# Fitting a minibinder to a Clp protease subunit

A phenylalanine stands out from a helix of our target, with leucines nearby and glutamates toward either end of the site. That target is the ATP-dependent Clp protease proteolytic subunit of a Paracoccaceae bacterium, and a 78-residue minibinder meets it with helices 1 and 4. All structures and binding effects here are computed, not measured.

Target: MDPLKNALIPTVDEQTPRGEKRYDIFSKLLKERIVFVCGEINEEVSTLAVAQLLFLESENPKSEIFMYINSPGGEVDSGLAIYDAMQYVSPPVSTLAFGRAASMGALLLTAGAPGKRYSLPHCSLMVHQSMGGFRGRFSDVTIHYDHMKQRENTLRDILMKHTGRTKKEVSDAIRDGDKHLSPQQALEWGLIDKIVTTRSNESGQ

Starting binder: SAARTMAIVALLAKIMAAFKTGDFKRAKELRKEAEELIKGRPKLEEKLDEIVKRLEKGPPTEEEVMKFLLEMYHIAKQ

A model of the two together, with the target as the first chain:
Amino acid sequence: MDPLKNALIPTVDEQTPRGEKRYDIFSKLLKERIVFVCGEINEEVSTLAVAQLLFLESENPKSEIFMYINSPGGEVDSGLAIYDAMQYVSPPVSTLAFGRAASMGALLLTAGAPGKRYSLPHCSLMVHQSMGGFRGRFSDVTIHYDHMKQRENTLRDILMKHTGRTKKEVSDAIRDGDKHLSPQQALEWGLIDKIVTTRSNESGQ
Amino acid sequence: SAARTMAIVALLAKIMAAFKTGDFKRAKELRKEAEELIKGRPKLEEKLDEIVKRLEKGPPTEEEVMKFLLEMYHIAKQ
Repeated sequence: MDPLKNALIPTVDEQTPRGEKRYDIFSKLLKERIVFVCGEINEEVSTLAVAQLLFLESENPKSEIFMYINSPGGEVDSGLAIYDAMQYVSPPVSTLAFGRAASMGALLLTAGAPGKRYSLPHCSLMVHQSMGGFRGRFSDVTIHYDHMKQRENTLRDILMKHTGRTKKEVSDAIRDGDKHLSPQQALEWGLIDKIVTTRSNESGQ
Repeated sequence: SAARTMAIVALLAKIMAAFKTGDFKRAKELRKEAEELIKGRPKLEEKLDEIVKRLEKGPPTEEEVMKFLLEMYHIAKQ
């Protein structure tokens, strides 16, 4: 259920500028050149994240952009749109995960600028195989399988690029279901560059 | 479509940044591109005009940036 819908119906006496407060955290972070990817990645999340990346690039094409990630993942196409924008914009985009960075969230985390991919110490990290079901005629099975395989190949190639792992290593990691990583395991695997314990360990934030 | 929605919202982001940095020549070029993309969508045309009229009075605040992006996204989804 849409929280705006609930707020509008039961809270007439509390209908002060609550709407402003819902986006206040993102606008406050934007002032610091921080794009926050929070929660399940869908079309709205990706559209706003891409727009913020492009806004920050246009405002200052050289200054570092910071992406904070606390996400279980979500829609692959929405996640890839954010990924593509991260690679496209001229400033380096650093990444910091806290809470959880899973599936497409982990992909965005590892896609940060080289040397600038961070995790807090107790973040839950996970990579996994693309999941999907199929119902249909036999001829549709082949088409569906080919589409799923192409998408999986794309995600594998991205992980190889950013972790430096071989095709076999990445394929093995995602083939058998979810691969859970502690921040230390993620560091050793090449998913991140540093585990940050205090703000003094961050790159000038 | 999702791609068109993203393109519209992305163009608005660039327009707002151009106004914020005082690059009015680029803002004009981007506005022309956005107007072509939303041609035939009266609600989008009206919203873009409203936003640009506000931007002509001064640079947007970050709060306005997020507000206008969200508003444009929801109209484009219709």

Each step makes two swaps in the template, the best binder so far, and is judged against it. Swaps are carried forward only where stated.

## Step 1

Problem: What do A17R and K20P do in helix 1?

Solution: They are predicted to destabilize the complex severely. Binder A17 rests against target F55 and S58, and K20 forms a salt bridge with target E59. The variant has no reliable placement. Arginine may crowd a small space, while proline removes the charge and probably distorts the helix.

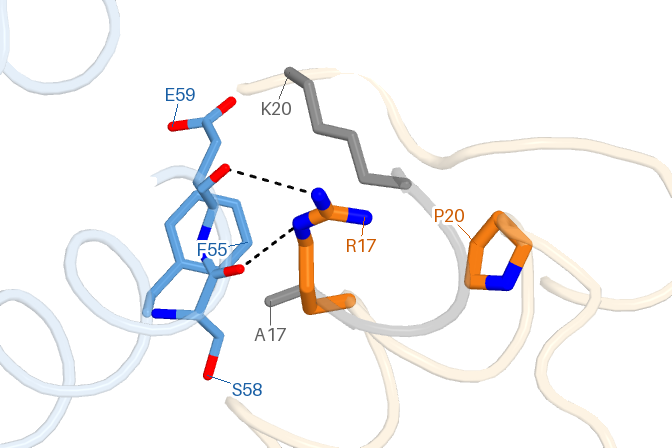
A17R and K20P near target F55, S58 and E59, with old side chains gray, new ones orange and target residues blue. In every panel, a dashed line is a polar contact in that particular model; the text counts only contacts that most of the models share.

## Step 2

Problem: How does helix 4 respond to M66E and K67R?

Solution: Predicted binding is sharply reduced. Binder M66 nestles among target Y23, F26, S27, L30 and Q52, while K67 touches Y23. No dependable arrangement emerges. Arginine preserves lysine's charge, so the likelier cost is glutamate losing its water in a largely nonpolar pocket.

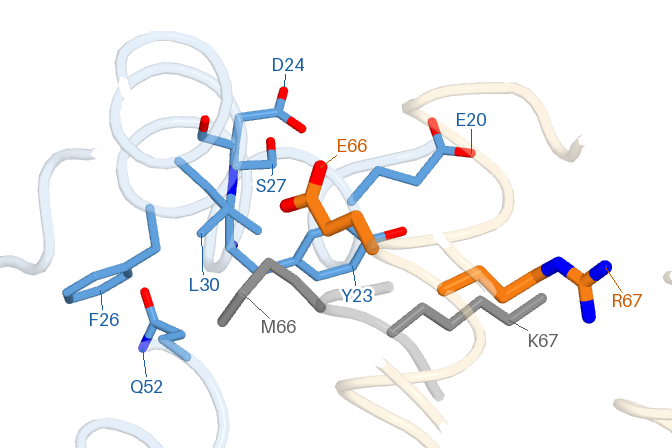
M66E and K67R, overlaid on the template's pose, near target Y23, F26 and L30.

## Step 3

Problem: What follows from V9H and K20H, both in helix 1?

Solution: This variant is expected to be a far weaker binder, with an uncertain position on the target. Histidine is larger and more polar than V9, which lies against target T47. Being mostly neutral, it is also unlikely to reproduce K20's salt bridge to target E59.

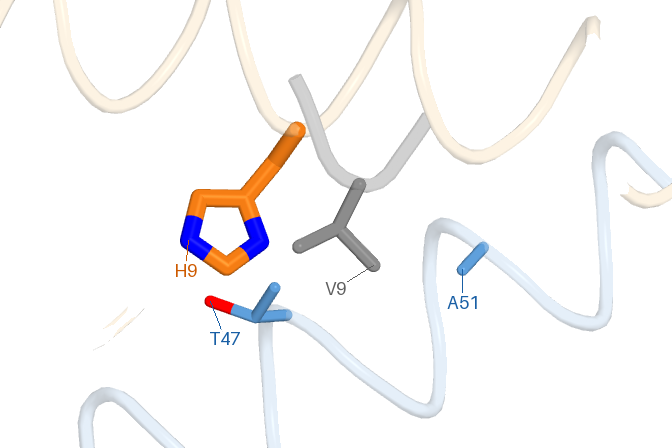
V9H, overlaid on the template's pose, beside target T47 and A51.

## Step 4

Problem: What happens with the nonpolar swaps M16F and M66I?

Solution: They are predicted to diminish binding greatly. Binder F16 keeps methionine's contact with target F55. I66 retains target Y23, F26 and L30 but loses S27 and Q52, suggesting that a short, branched chain fills the pocket poorly. Binder K20 also trades target E59 for F55.

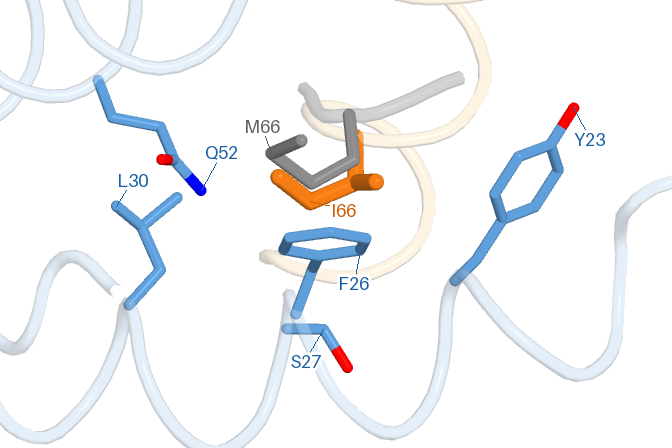
M66I among target Y23, F26, S27, L30 and Q52.

## Step 5

Problem: How does A13G in helix 1 fare with M66E?

Solution: Predicted binding falls steeply, and the binder cannot be placed with confidence. Glycine removes the methyl group touching target A51 and F55 and tends to loosen helices. Glutamate again replaces methionine at the pocket, so glycine's own effect is unknown.

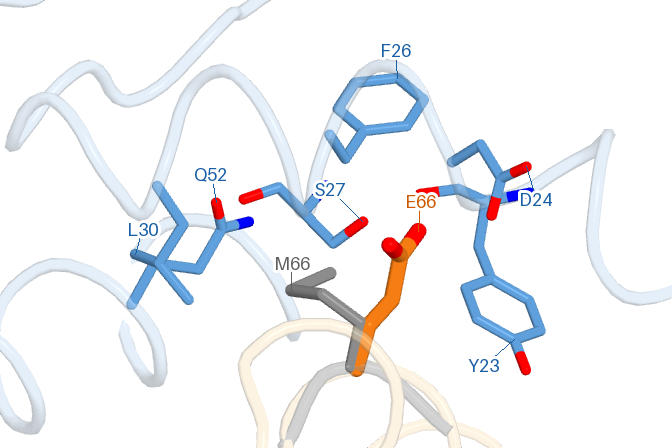
M66E, overlaid on the template's pose, near target Y23, F26 and L30.

## Step 6

Problem: What comes of V65F and L70V in helix 4?

Solution: A much weaker binder is expected, with no trustworthy bound structure. Binder V65 fits against target L30 and F55, where a ring may be too large. L70 only grazes target E44 and L48, so shortening it seems the lesser disturbance.

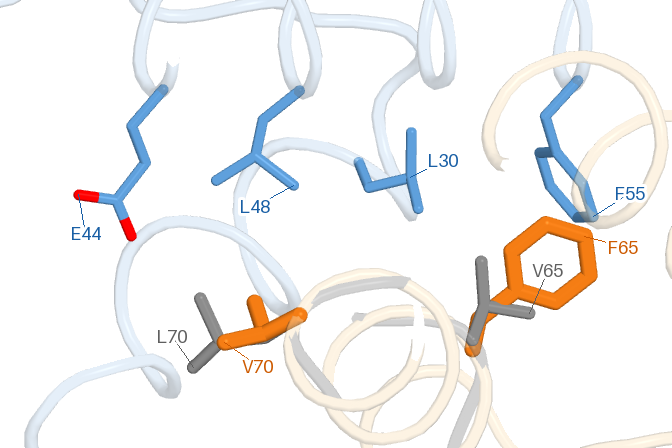
V65F and L70V, overlaid on the template's pose, near target L30, E44, L48 and F55.

## Step 7

Problem: What do T21K in helix 1 and E62Y in helix 4 bring?

Solution: They are predicted to boost binding, and both enter the template. Binder E62 sits close to target E59, like charge against like. Tyrosine removes that repulsion, hydrogen-bonds to E59 and adds target F55 to its contacts with S27, L30 and K31. Binder K21 touches E59, as threonine does, and adds a hydrogen bond to the backbone of target S58. These gains apparently outweigh the loss of binder K20's salt bridge.

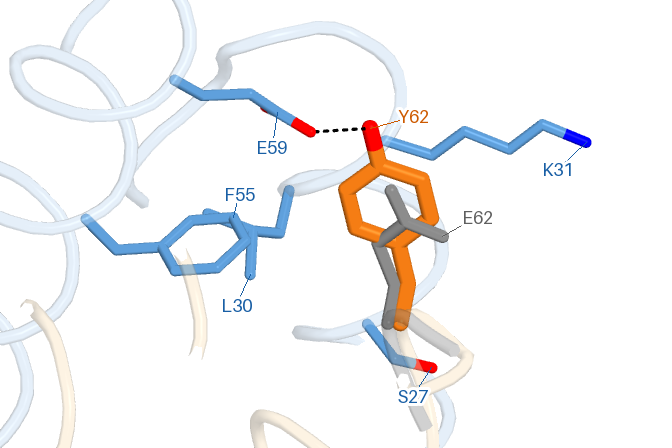
E62Y among target S27, L30, K31, F55 and E59.

## Step 8

Problem: Where do L69K and Y73F take helix 4?

Solution: The complex is predicted to be strongly destabilized, and its geometry becomes uncertain. Binder L69 covers target A51, where lysine would probably bury a charge. Y73 lies along target E43, E44 and T47, and phenylalanine removes only its hydroxyl.

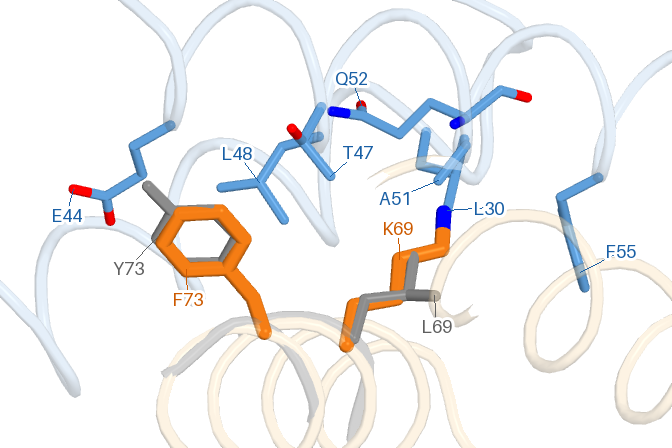
L69K and Y73F, overlaid on the template's pose, near target E44, T47 and A51.

## Step 9

Problem: What if Y73F is paired with A2Q, early in helix 1?

Solution: Predicted binding is essentially unchanged. Binder Q2 touches target E43 as alanine does, and F73 keeps tyrosine's partners. The hydroxyl therefore looks dispensable, pointing to L69K as the likely problem in step 8.

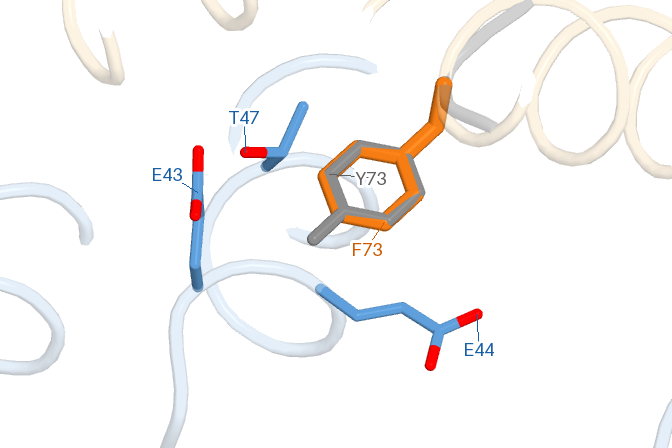
Y73F beside target E43, E44 and T47.

## Step 10

Problem: What results from M16Q in helix 1 and E63S in helix 4?

Solution: The pair is predicted to diminish binding substantially. Binder Q16 presses a polar amide against target F55, which methionine only brushes in this template. S63 trades contact with target S27 for a hydrogen bond to D24, and binder M66 also loses S27. These modest shifts do not readily explain so large a drop.

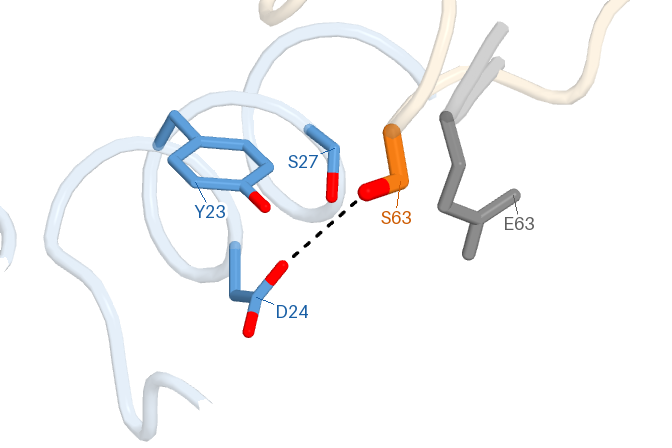
E63S near target Y23, D24 and S27.

## Step 11

Problem: How do A2N and K14F affect helix 1?

Solution: Predicted binding is reduced. Binder N2 still meets target E43, and F14 still meets target L54, so the ring finds no new partner. Binder K20 slips off target F55, but the contacts leave the cause unclear.

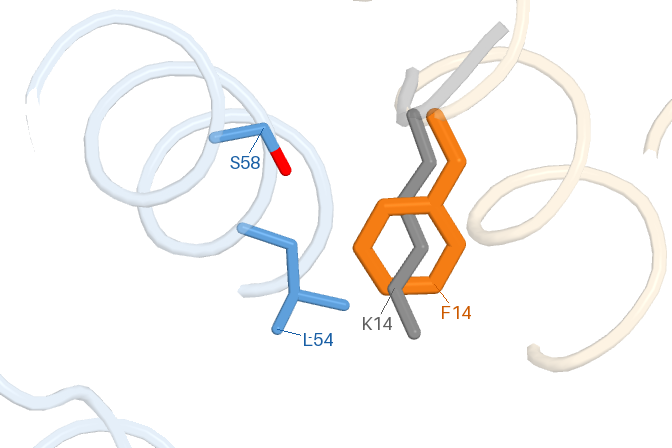
K14F beside target L54 and S58.

## Step 12

Problem: What is the effect of A10Y in helix 1 with Y62F?

Solution: The result is expected to be a weaker binder. Binder A10 scarcely reaches target L54, whereas Y10 spreads over T47, V50, A51 and L54. However, binder M6 loses T47 and V50, perhaps displaced by the ring. F62 gives up target S27 and E59, including the hydrogen bond. Either swap could be responsible.

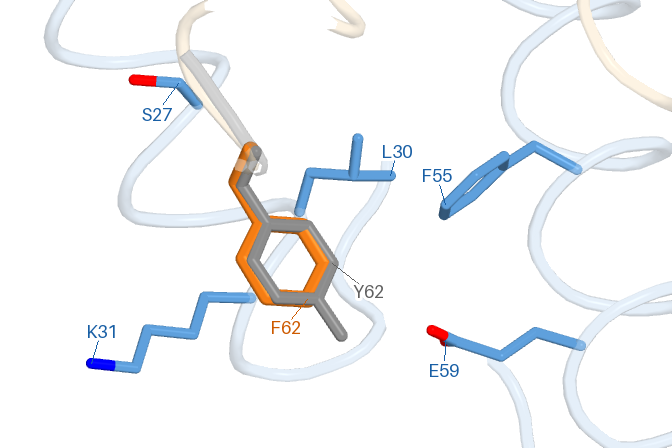
Y62F among target S27, L30, K31, F55 and E59.

## Step 13

Problem: What do L70A and H74E change in helix 4?

Solution: Predicted binding stays about level. Both original side chains only skim target E44. Binder A70 now touches target Y23, which binder K67 releases, and E74 brings a like charge near E44. Perhaps this edge is wet enough to screen the repulsion.

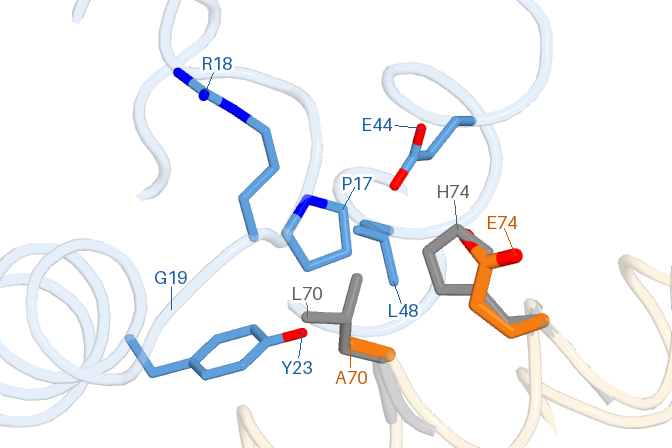
L70A and H74E near target Y23, E44 and L48.

## Step 14

Problem: How does helix 1 take A2L and A13L?

Solution: These swaps are predicted to destabilize the complex badly, leaving no convincing fit. Binder position 2, beside target E43, has kept its contact with larger residues before. A13 sits against target A51 and F55, so crowding there is the more plausible cause.

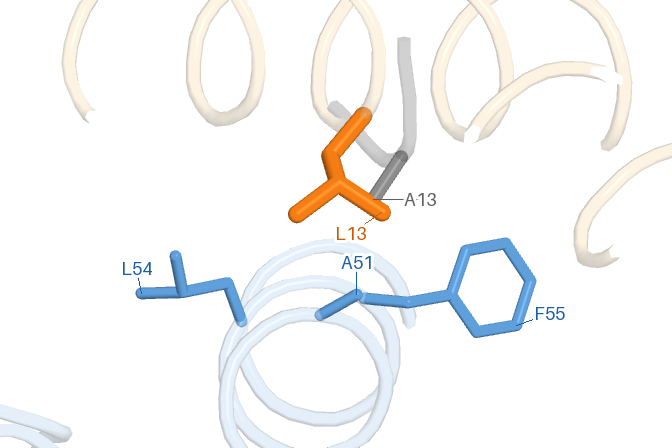
A13L, overlaid on the template's pose, against target A51, L54 and F55.

## Step 15

Problem: What happens when K21I in helix 1 accompanies L70Y in helix 4?

Solution: Predicted binding is improved, and both swaps join the template. Binder I21 stays against target E59 but loses lysine's hydrogen bond to S58, which thus seems inessential. Where leucine hardly meets the target, Y70 reaches G19 in a target loop. Glycine leaves its backbone open for a ring to lie against, which may help, though neither swap is tested alone.

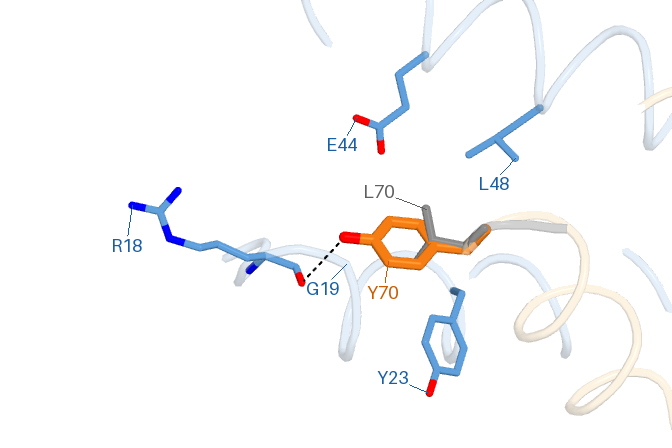
L70Y near target R18, G19 and Y23.

## The resulting design

The best design overall carries T21I, E62Y and L70Y. It is expected to be a far stronger binder than the start, and its interface is modelled with confidence.

Final binder: SAARTMAIVALLAKIMAAFKIGDFKRAKELRKEAEELIKGRPKLEEKLDEIVKRLEKGPPTYEEVMKFLYEMYHIAKQ

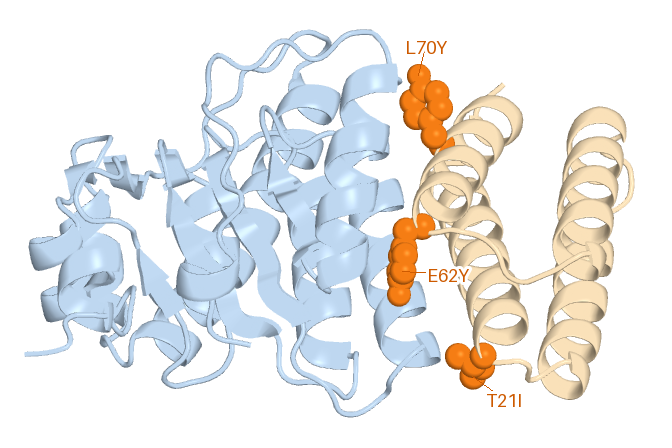
The final complex, with the target pale blue, the binder pale orange and the changed side chains as orange spheres.

## What the target wants

Because swaps come in pairs, preferences at single positions remain inferences. The predictions favor a closely fitted nonpolar core: small alanines at binder positions 13 and 17 against target F55, compact valines at 9 and 65, and leucine at 69 over target A51. Binder position 66 seems to need methionine's flexible reach into the pocket of target Y23, F26 and L30.

Around that core, they favor tyrosine at binder position 62, covering target F55 and hydrogen-bonding to E59, and isoleucine at 21 together with tyrosine at 70. Either tyrosine or phenylalanine serves at 73. They argue against charge at 66 or 69, extra bulk in the tight core positions, and proline or glycine within helix 1.